# Designing a nanobody against an Adhaeribacter thioredoxin family protein

The target is a thioredoxin family protein from Adhaeribacter, possibly a single domain of it: MVPATSNLAMQAFIEQACALHNYDQLKTYGISIRPDILIKGKVIIKHQGNNFNCKNDPDTIKIRLKELLLL

The starting nanobody, numbered sequentially along its chain, is: QVQLQESGGGLVQAGGSLRLSCAASGSTLNTFIAGWYRQAPGKEREFVATINPAGLTKYADSVKGRFTISRDNAKNTVYLQMNSLKPEDTAVYYCAVKDLNYYDDGELKTYWGQGTQVTVSS

A model of the two together, with the target as the first chain:
């Protein structure tokens, strides 16, 4: 069972990743983010076998991650 | 473009159970976040439960331990199992879905069903 402090830690990692434009730490939560090679200005967020497109903008990525992770 | 049809509502006595279904057409729900919301007369619509594409769930405190949201992607359907129902659960229940893979200028569209009435008598 994931404790409530794990959700706060996850939110902090998301905030830090978006501020630094470096999403590598999110791999511990099963999330990878990479630029979309085919569509300039977009990223692909991969989570548990599903791909999700969004704008390559830190604020947009943060919102999408919070929605995806139910935060 | 996505159409949602709720079913399974009705009249039930307190302590009873109902299972709501939300069948989707027009698109598969594989990348959608899905949820149930409810609205009692004279009140604002309130969050009940949500489920992400991977099966992670979140519940309103008032329904935790009594309600279970689930999804069946093969049937393109989202469910809400409601147990130990109370009169205060009486409301119109709405299914809502949002495609997290929607690629239109960063705006995500939420699709709503028409609602199904749940009435819990004492």
């Amino acid at each position: 069972m994931v404790p409530a402090t794990s959700n706060l830690a996850m939110q902090a990692f998301i905030e830090q990743a978006c501020a630094l434009h470096n999403y590598d730490q999110l791999k511990t939560y099963g999330i990878s983010i990479r630029p979309d090679i085919l569509i300039k200005g977009k990223v692909i967020i991969k989570h548990q076998g599903n791909n999700f497109n969004c704008k390559n903008d830190p604020d947009t990525i943060k919102i999408r991650l919070k929605e995806l992770l139910l935060l | 473009q996505v159409q949602l049809q709720e079913s399974g509502g009705g009249l039930v006595q307190a302590g009873g159970s109902l299972r709501l279904s939300c069948a989707a057409s027009g698109s598969t729900l594989n990348t959608f976040i899905a949820g149930w919301y409810r609205q009692a007369p004279g009140k604002e619509r309130e969050f009940v439960a949500t489920i992400n594409p991977a099966g992670l769930t979140k519940y309103a405190d008032s329904v935790k331990g009594r309600f279970t949201i689930s999804r069946d992607n093969a049937k393109n359907t989202v469910y809400l199992q409601m147990n130990s129902l109370k009169p205060e659960d009486t409301a119109v229940y709405y299914c809502a879905v949002k495609d997290l893979n929607y690629y239109d200028d960063g705006e995500l569209k939420t699709y709503w069903g028409q609602g199904t009435q749940v009435t819990v008598s004492s």

All structures and outcomes here come from computation, and none has been measured in an experiment.

## The CDR2 and CDR3 loops

The prediction is that p.Leu56Ile/p.Asn101Ser weakens binding relative to the starting nanobody, our first baseline. The mutations move a hydrophobic branch nearer the CDR2 backbone and shorten a polar side chain in CDR3. Neither design is placed reliably on the target, so contacts cannot explain the difference.

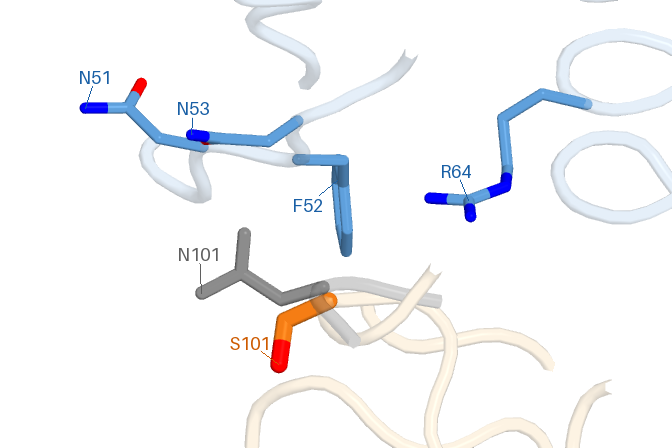
The p.Asn101Ser site, with the old side chain in gray, the new one in orange, and target Asn51, Phe52, Asn53 and Arg64 in blue. These views use one predicted model apiece and draw its polar contacts as dashes; the text counts only contacts that most of the models share.

In CDR3, p.Lys98Arg/p.Tyr103Gln is predicted to be roughly binding-neutral. It keeps one positive charge and trades an aromatic ring for an amide. The binding orientation stays uncertain, and the baseline is unchanged.

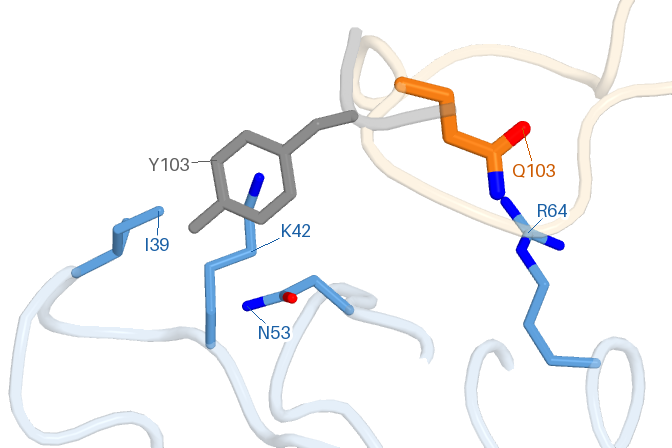
The p.Tyr103Gln site with target Ile39, Lys42, Asn53 and Arg64.

Once p.Thr50Ile/p.Pro53Val is made, the binder is expected to grip the target more loosely than the baseline does. CDR2 gives up a hydroxyl and the proline ring that restrains its backbone. Loop shape may suffer, though there is no dependable complex to check this against.

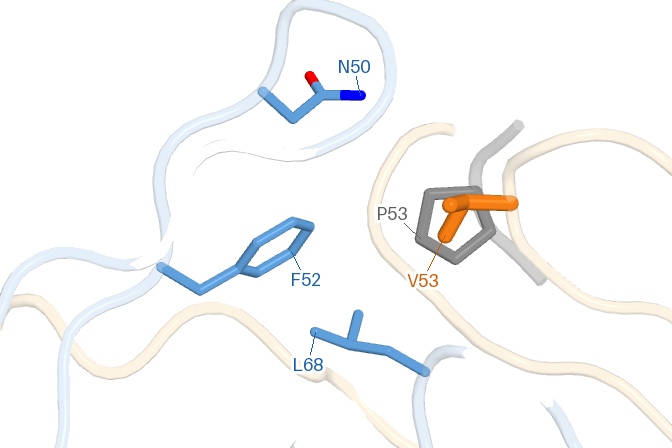
The p.Pro53Val site with target Asn50, Phe52 and Leu68.

Our model suggests that p.Asn101Thr/p.Tyr103Ser has little effect on recognition of the target. Two small hydroxyl side chains in CDR3 leave the docking unresolved, and neither is kept.

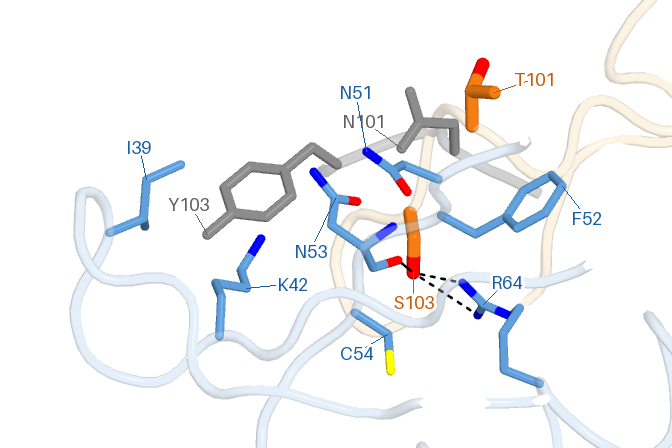
The p.Asn101Thr/p.Tyr103Ser sites with target residues including Lys42, Phe52 and Asn53.

For the p.Pro53Leu/p.Ala54Val/p.Leu56Ile/p.Asn101Ser variant, the computed affinity declines. CDR2 gains hydrophobic bulk while CDR3 loses an amide. Nonpolar surface generally helps only where it fits a partner, and no convincing fit emerges here.

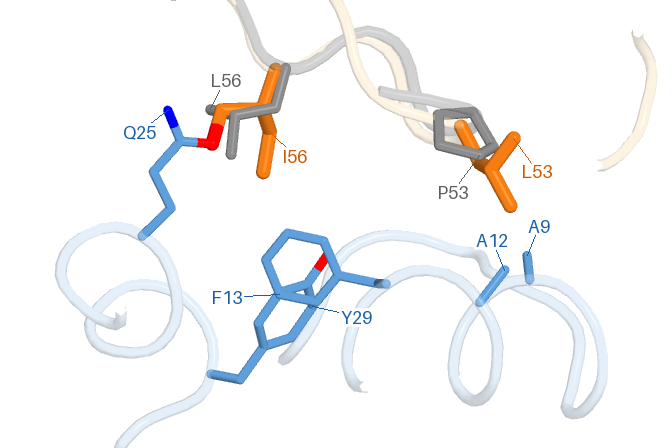
The p.Pro53Leu/p.Leu56Ile sites, with the old binder laid onto the new pose, near target Ala9, Ala12, Phe13, Gln25 and Tyr29.

We expect p.Lys58Tyr/p.Lys98Tyr to weaken binding. CDR2 and CDR3 each exchange a flexible, positive side chain for a neutral ring. Without a trustworthy placement, we cannot tell which exchange matters.

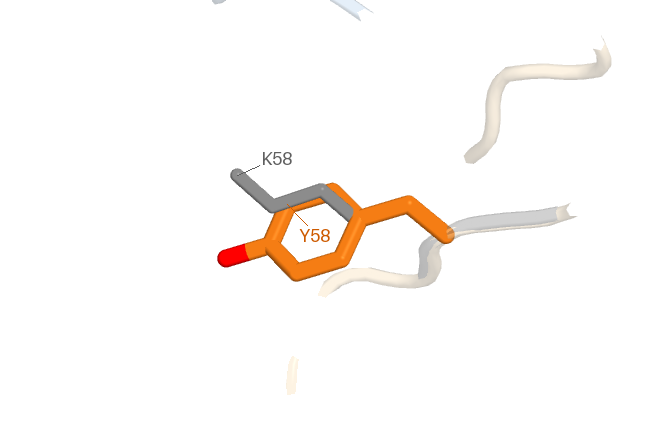
The p.Lys58Tyr site, with the old binder laid onto the new pose and no target residue close enough to draw.

The combination p.Ala54Ile/p.Lys58Arg/p.Leu100Glu/p.Asn101Ala is a predicted loss for binding. Two CDR2 side chains grow, while CDR3 swaps a hydrophobic residue for an acid and drops an amide. Burying that acid could be costly, but the geometry is uncertain and its effect is not isolated.

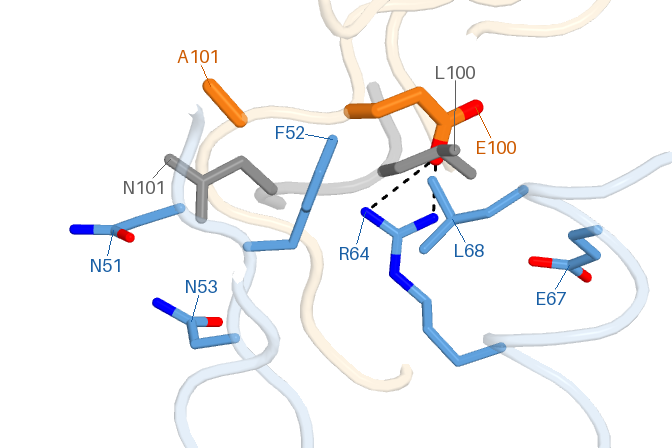
The p.Leu100Glu/p.Asn101Ala sites with target residues including Phe52, Arg64, Glu67 and Leu68.

With p.Leu56Tyr in place, the modelled binder holds the target more loosely than the baseline does. This lone CDR2 mutation suggests that leucine suits the position better than a larger, more polar ring, although no reliable contacts show why.

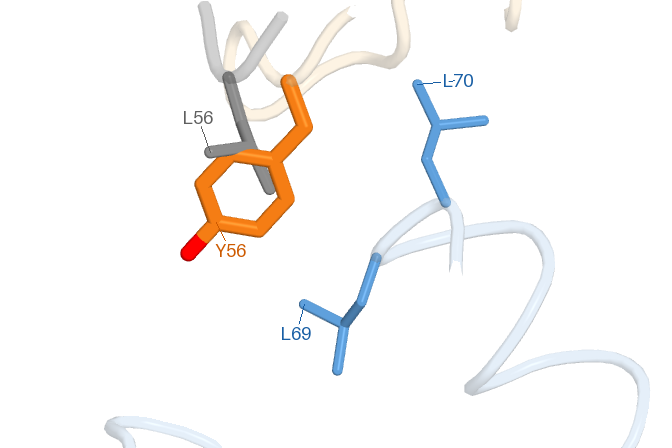
The p.Leu56Tyr site with target Leu69 and Leu70.

## Positions across all three loops

Our model suggests that p.Asn30Gly/p.Asn52Leu/p.Lys98Arg/p.Tyr102Glu hinders recognition of the target. CDR1 and CDR2 each lose an amide, and CDR3 takes on a bulkier base and a new acid. The complex remains ill-defined, so the cause is unknown. The starting nanobody is still the baseline.

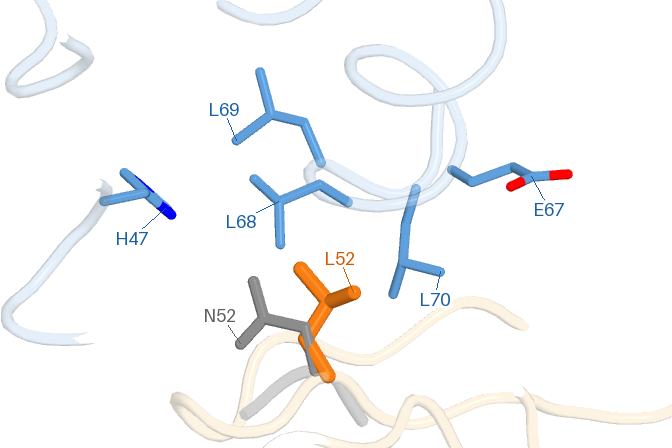
The p.Asn52Leu site with target His47, Glu67, Leu68, Leu69 and Leu70.

For the p.Tyr102Asp variant, the predicted affinity improves. Where the tyrosine version has no settled orientation, this one docks in a defined way. In CDR3, Asp102 makes a backbone hydrogen bond to target Lys42 and pairs main chain to main chain with target Asn53, both on strands.

Since these bonds involve backbone, the side chain's role must be inferred. A short acid plausibly suits a patch lined by target Lys42, Lys55 and Arg64, and may let the loop approach more closely than a ring does. The earlier glutamate came with other mutations, so it does not tell us whether any acid would serve. The Asp102 variant becomes the baseline.

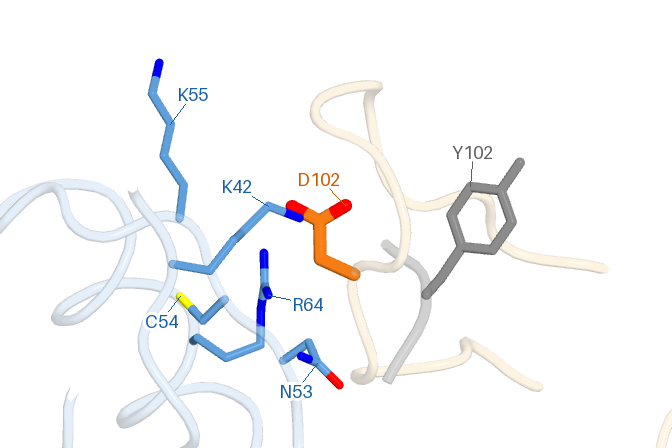
The p.Tyr102Asp site with target Lys42, Asn53, Cys54, Lys55 and Arg64.

## Around target Leu70 and Phe52

The expectation is that p.Thr57Ile weakens binding. Threonine and isoleucine at this CDR2 position both just graze target Leu70, so the extra hydrocarbon buys no packing. Binder Thr50 also loses its contact with that leucine, but the contacts offer no firm explanation.

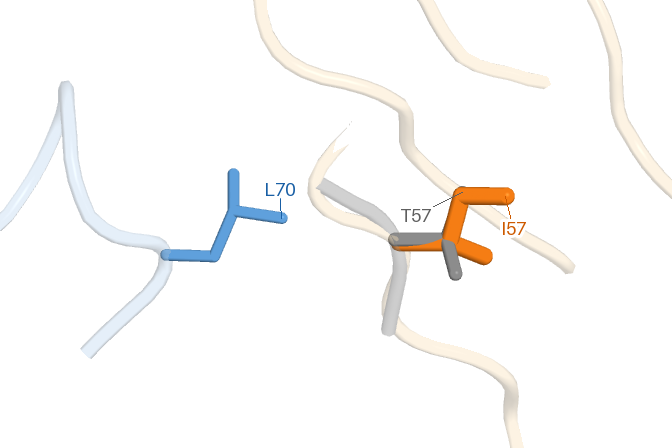
The p.Thr57Ile site with target Leu70.

The mutation p.Asn101Met is a computed loss for binding. In CDR3, Asn101 does two jobs: it rests against target Phe52 and hydrogen-bonds to the backbone of target Asn53. Methionine keeps the packing but lacks the amide for the bond, which probably accounts for the decline. Elsewhere, binder Asp102 gains a backbone hydrogen bond to target Asn53, and binder Thr50 leaves target Leu70. Asparagine stays.

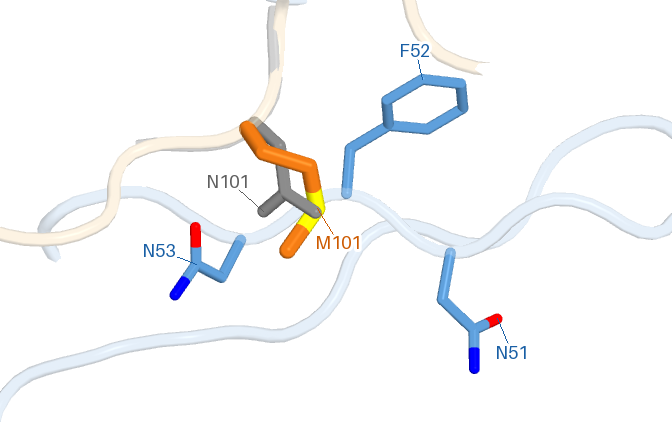
The p.Asn101Met site with target Asn51, Phe52 and Asn53.

Once p.Thr50Gly/p.Asn52Arg/p.Asp102Phe/p.Asp104Arg is made, the binder is predicted to grip far more loosely than the baseline does. Beforehand, binder Thr50 and Asn52 lie against target Leu70, and Asn52 bonds to the backbone of target Leu68. In CDR3, Asp102 holds the target's strands and Asp104 brushes target Lys42. Afterwards, no credible docking remains. Removing two acids and adding two arginines may repel the target's basic patch, though lost packing or crowding could also contribute.

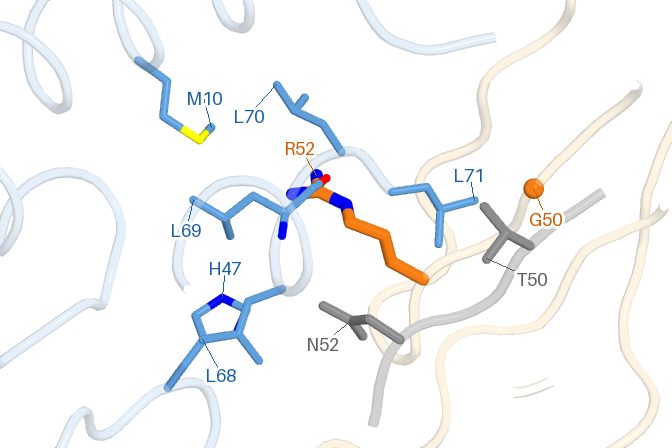
The p.Thr50Gly/p.Asn52Arg sites with target residues including His47, Leu68 and Leu70.

Our model suggests that p.Asn52Thr/p.Glu107Pro enhances recognition of the target. In CDR2, Thr52 still sits against target Leu70 but gives up asparagine's hydrogen bond to target Leu68. Binder Ile33 and Lys58 also lose their packing against Leu70, and CDR3 position 107 has no lasting contact before or after.

The contacts therefore do not explain the gain. Threonine may fit more compactly, or proline may steady CDR3, but neither is tested alone. Both pass into the new baseline.

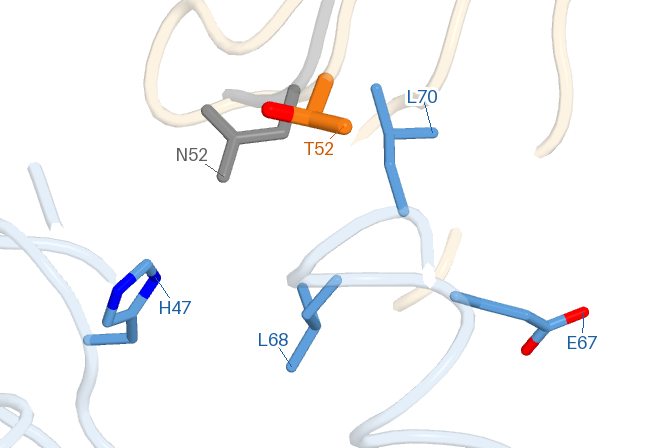
The p.Asn52Thr site with target His47, Glu67, Leu68 and Leu70.

## Around target Lys42, Arg64 and Glu67

For the p.Tyr103Gln variant, the modelled affinity holds about steady. The CDR3 tyrosine lies against target Asn53, whereas glutamine only skims target Lys42. Meanwhile, binder Asn30 gains a hydrogen bond to target Asn50, and binder Asp102 a salt bridge with target Lys42. These polar gains may simply offset the lost packing. The baseline stands.

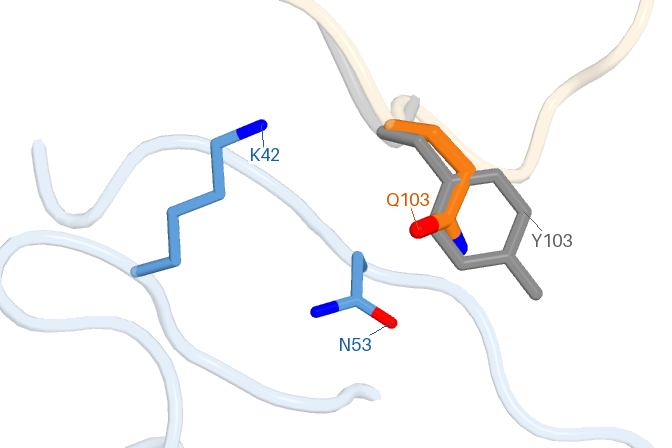
The p.Tyr103Gln site with target Lys42 and Asn53.

The prediction is that p.Ile33Met leaves binding essentially unchanged. In CDR1, isoleucine only just reaches target Glu67 and Leu70, while the longer methionine settles against Glu67. Binder Pro53 gains packing with target Leu68 as binder Thr50 loses it with target Leu70. This looks like an even trade, and the variant is not adopted.

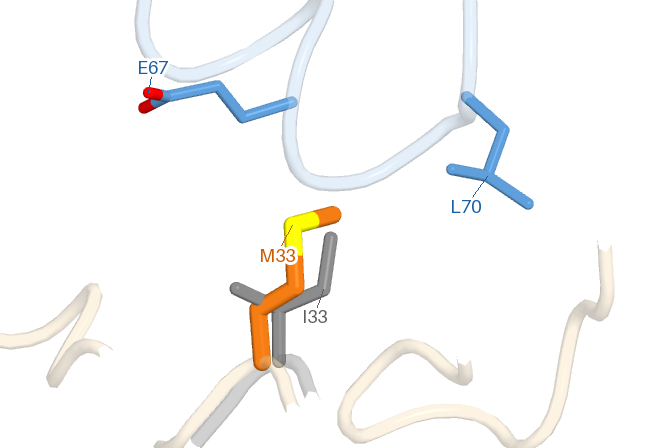
The p.Ile33Met site with target Glu67 and Leu70.

The combination p.Ile33Met/p.Ala34Met/p.Tyr103Gln/p.Leu108Asn is a predicted gain for binding. Binder Met33 again meets target Glu67, and Gln103 again exchanges packing on target Asn53 for a glancing touch on target Lys42. CDR1 position 34 has no persistent target contact as either residue. In CDR3, Leu108 lies against target Arg64, a contact that Asn108 gives up.

Elsewhere, binder Asp102 gains a salt bridge with that arginine and packing with target Cys54. Binder Thr31 reaches target Asn50, while binder Thr50 parts from target Leu70. Perhaps removing the leucine frees the arginine to pair with the acid. Because Met33 and Gln103 are each neutral alone, the gain seems to need at least one of the other mutations or a joint effect. All four enter the baseline.

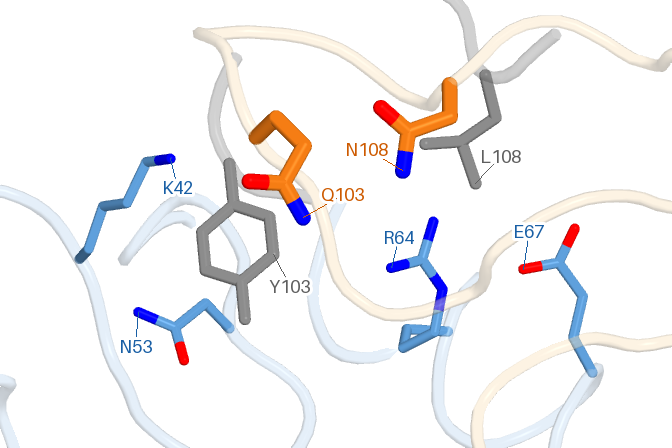
The p.Tyr103Gln/p.Leu108Asn sites with target Lys42, Asn53, Arg64 and Glu67.

## Around target Gln48, Asn50 and Phe52

Once p.Thr31Ile/p.Pro53Thr/p.Ala54Val/p.Thr57Val is made, the binder is expected to hold the target far more loosely than the baseline does. In the baseline, Thr31 of CDR1 lies against target Asn50 and Phe52. In CDR2, Pro53 meets target Phe52 and Leu68, Ala54 meets target Gln48, and Thr57 grazes target Leu70. The variant can no longer be placed with confidence. Larger side chains at binder positions 31 and 54 may crowd a close fit, and losing proline may loosen the loop, but no single cause is isolated.

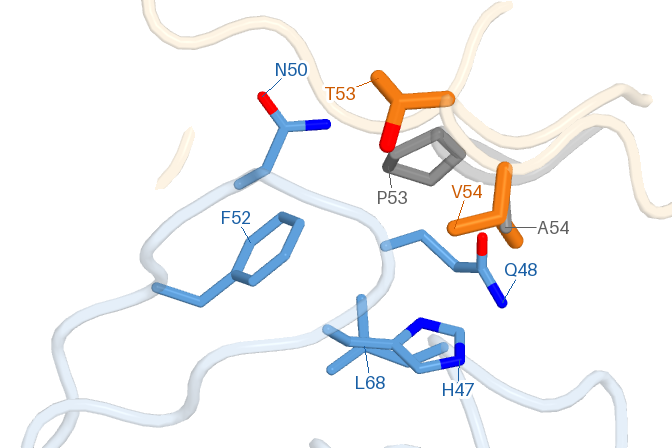
The p.Pro53Thr/p.Ala54Val sites, with the variant laid onto the earlier design's pose, near target His47, Gln48, Asn50, Phe52 and Leu68.

## The whole interface

The best design carries p.Ile33Met/p.Ala34Met/p.Asn52Thr/p.Tyr102Asp/p.Tyr103Gln/p.Glu107Pro/p.Leu108Asn. It is predicted to bind far better than the starting nanobody, with moderate confidence in the modelled interface.

Its sequence is: QVQLQESGGGLVQAGGSLRLSCAASGSTLNTFMMGWYRQAPGKEREFVATITPAGLTKYADSVKGRFTISRDNAKNTVYLQMNSLKPEDTAVYYCAVKDLNDQDDGPNKTYWGQGTQVTVSS

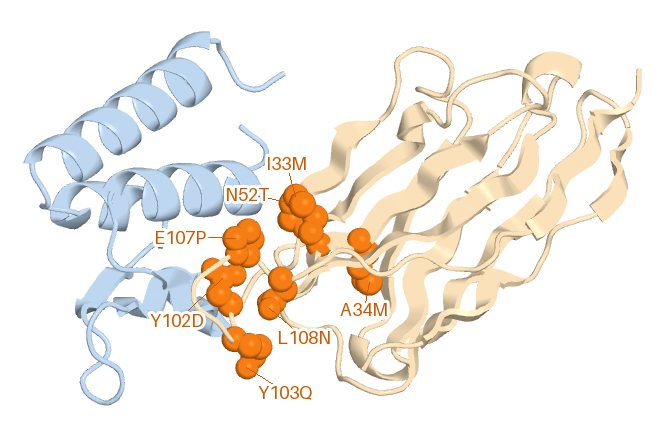
The whole final complex, with the target in pale blue, the binder in pale orange and side chains that differ from the start as orange spheres.

The predictions favor a CDR3 that spans the target's strands and helix. The clearest preference is for aspartate at binder position 102, which pairs with the backbone of target Asn53 and forms a salt bridge with target Arg64. Binder position 101 suits a small polar residue such as asparagine, able both to pack and to bond to backbone. Hydrophobic Leu100 lies against target Phe52, Arg64, Glu67 and Leu68, and positive Lys98 pairs with target Glu67 despite the nearby Arg64, though neither binder residue is mutated alone. Binder Asp104 adds a backbone hydrogen bond to target Lys42.

In the other loops, the favored design keeps compact side chains at Thr31, Thr52, Pro53 and Ala54. Longer nonpolar ones sit at Met33, against target Glu67, and Leu56, against target Leu69 and Leu70.

The predictions disfavor tyrosine at binder positions 56 and 102, isoleucine at 57 and methionine at 101. On the less direct evidence of combined mutations, they also argue against replacing Pro53, enlarging Ala54, or stripping acids from the stretch of CDR3 that faces the target's basic patch.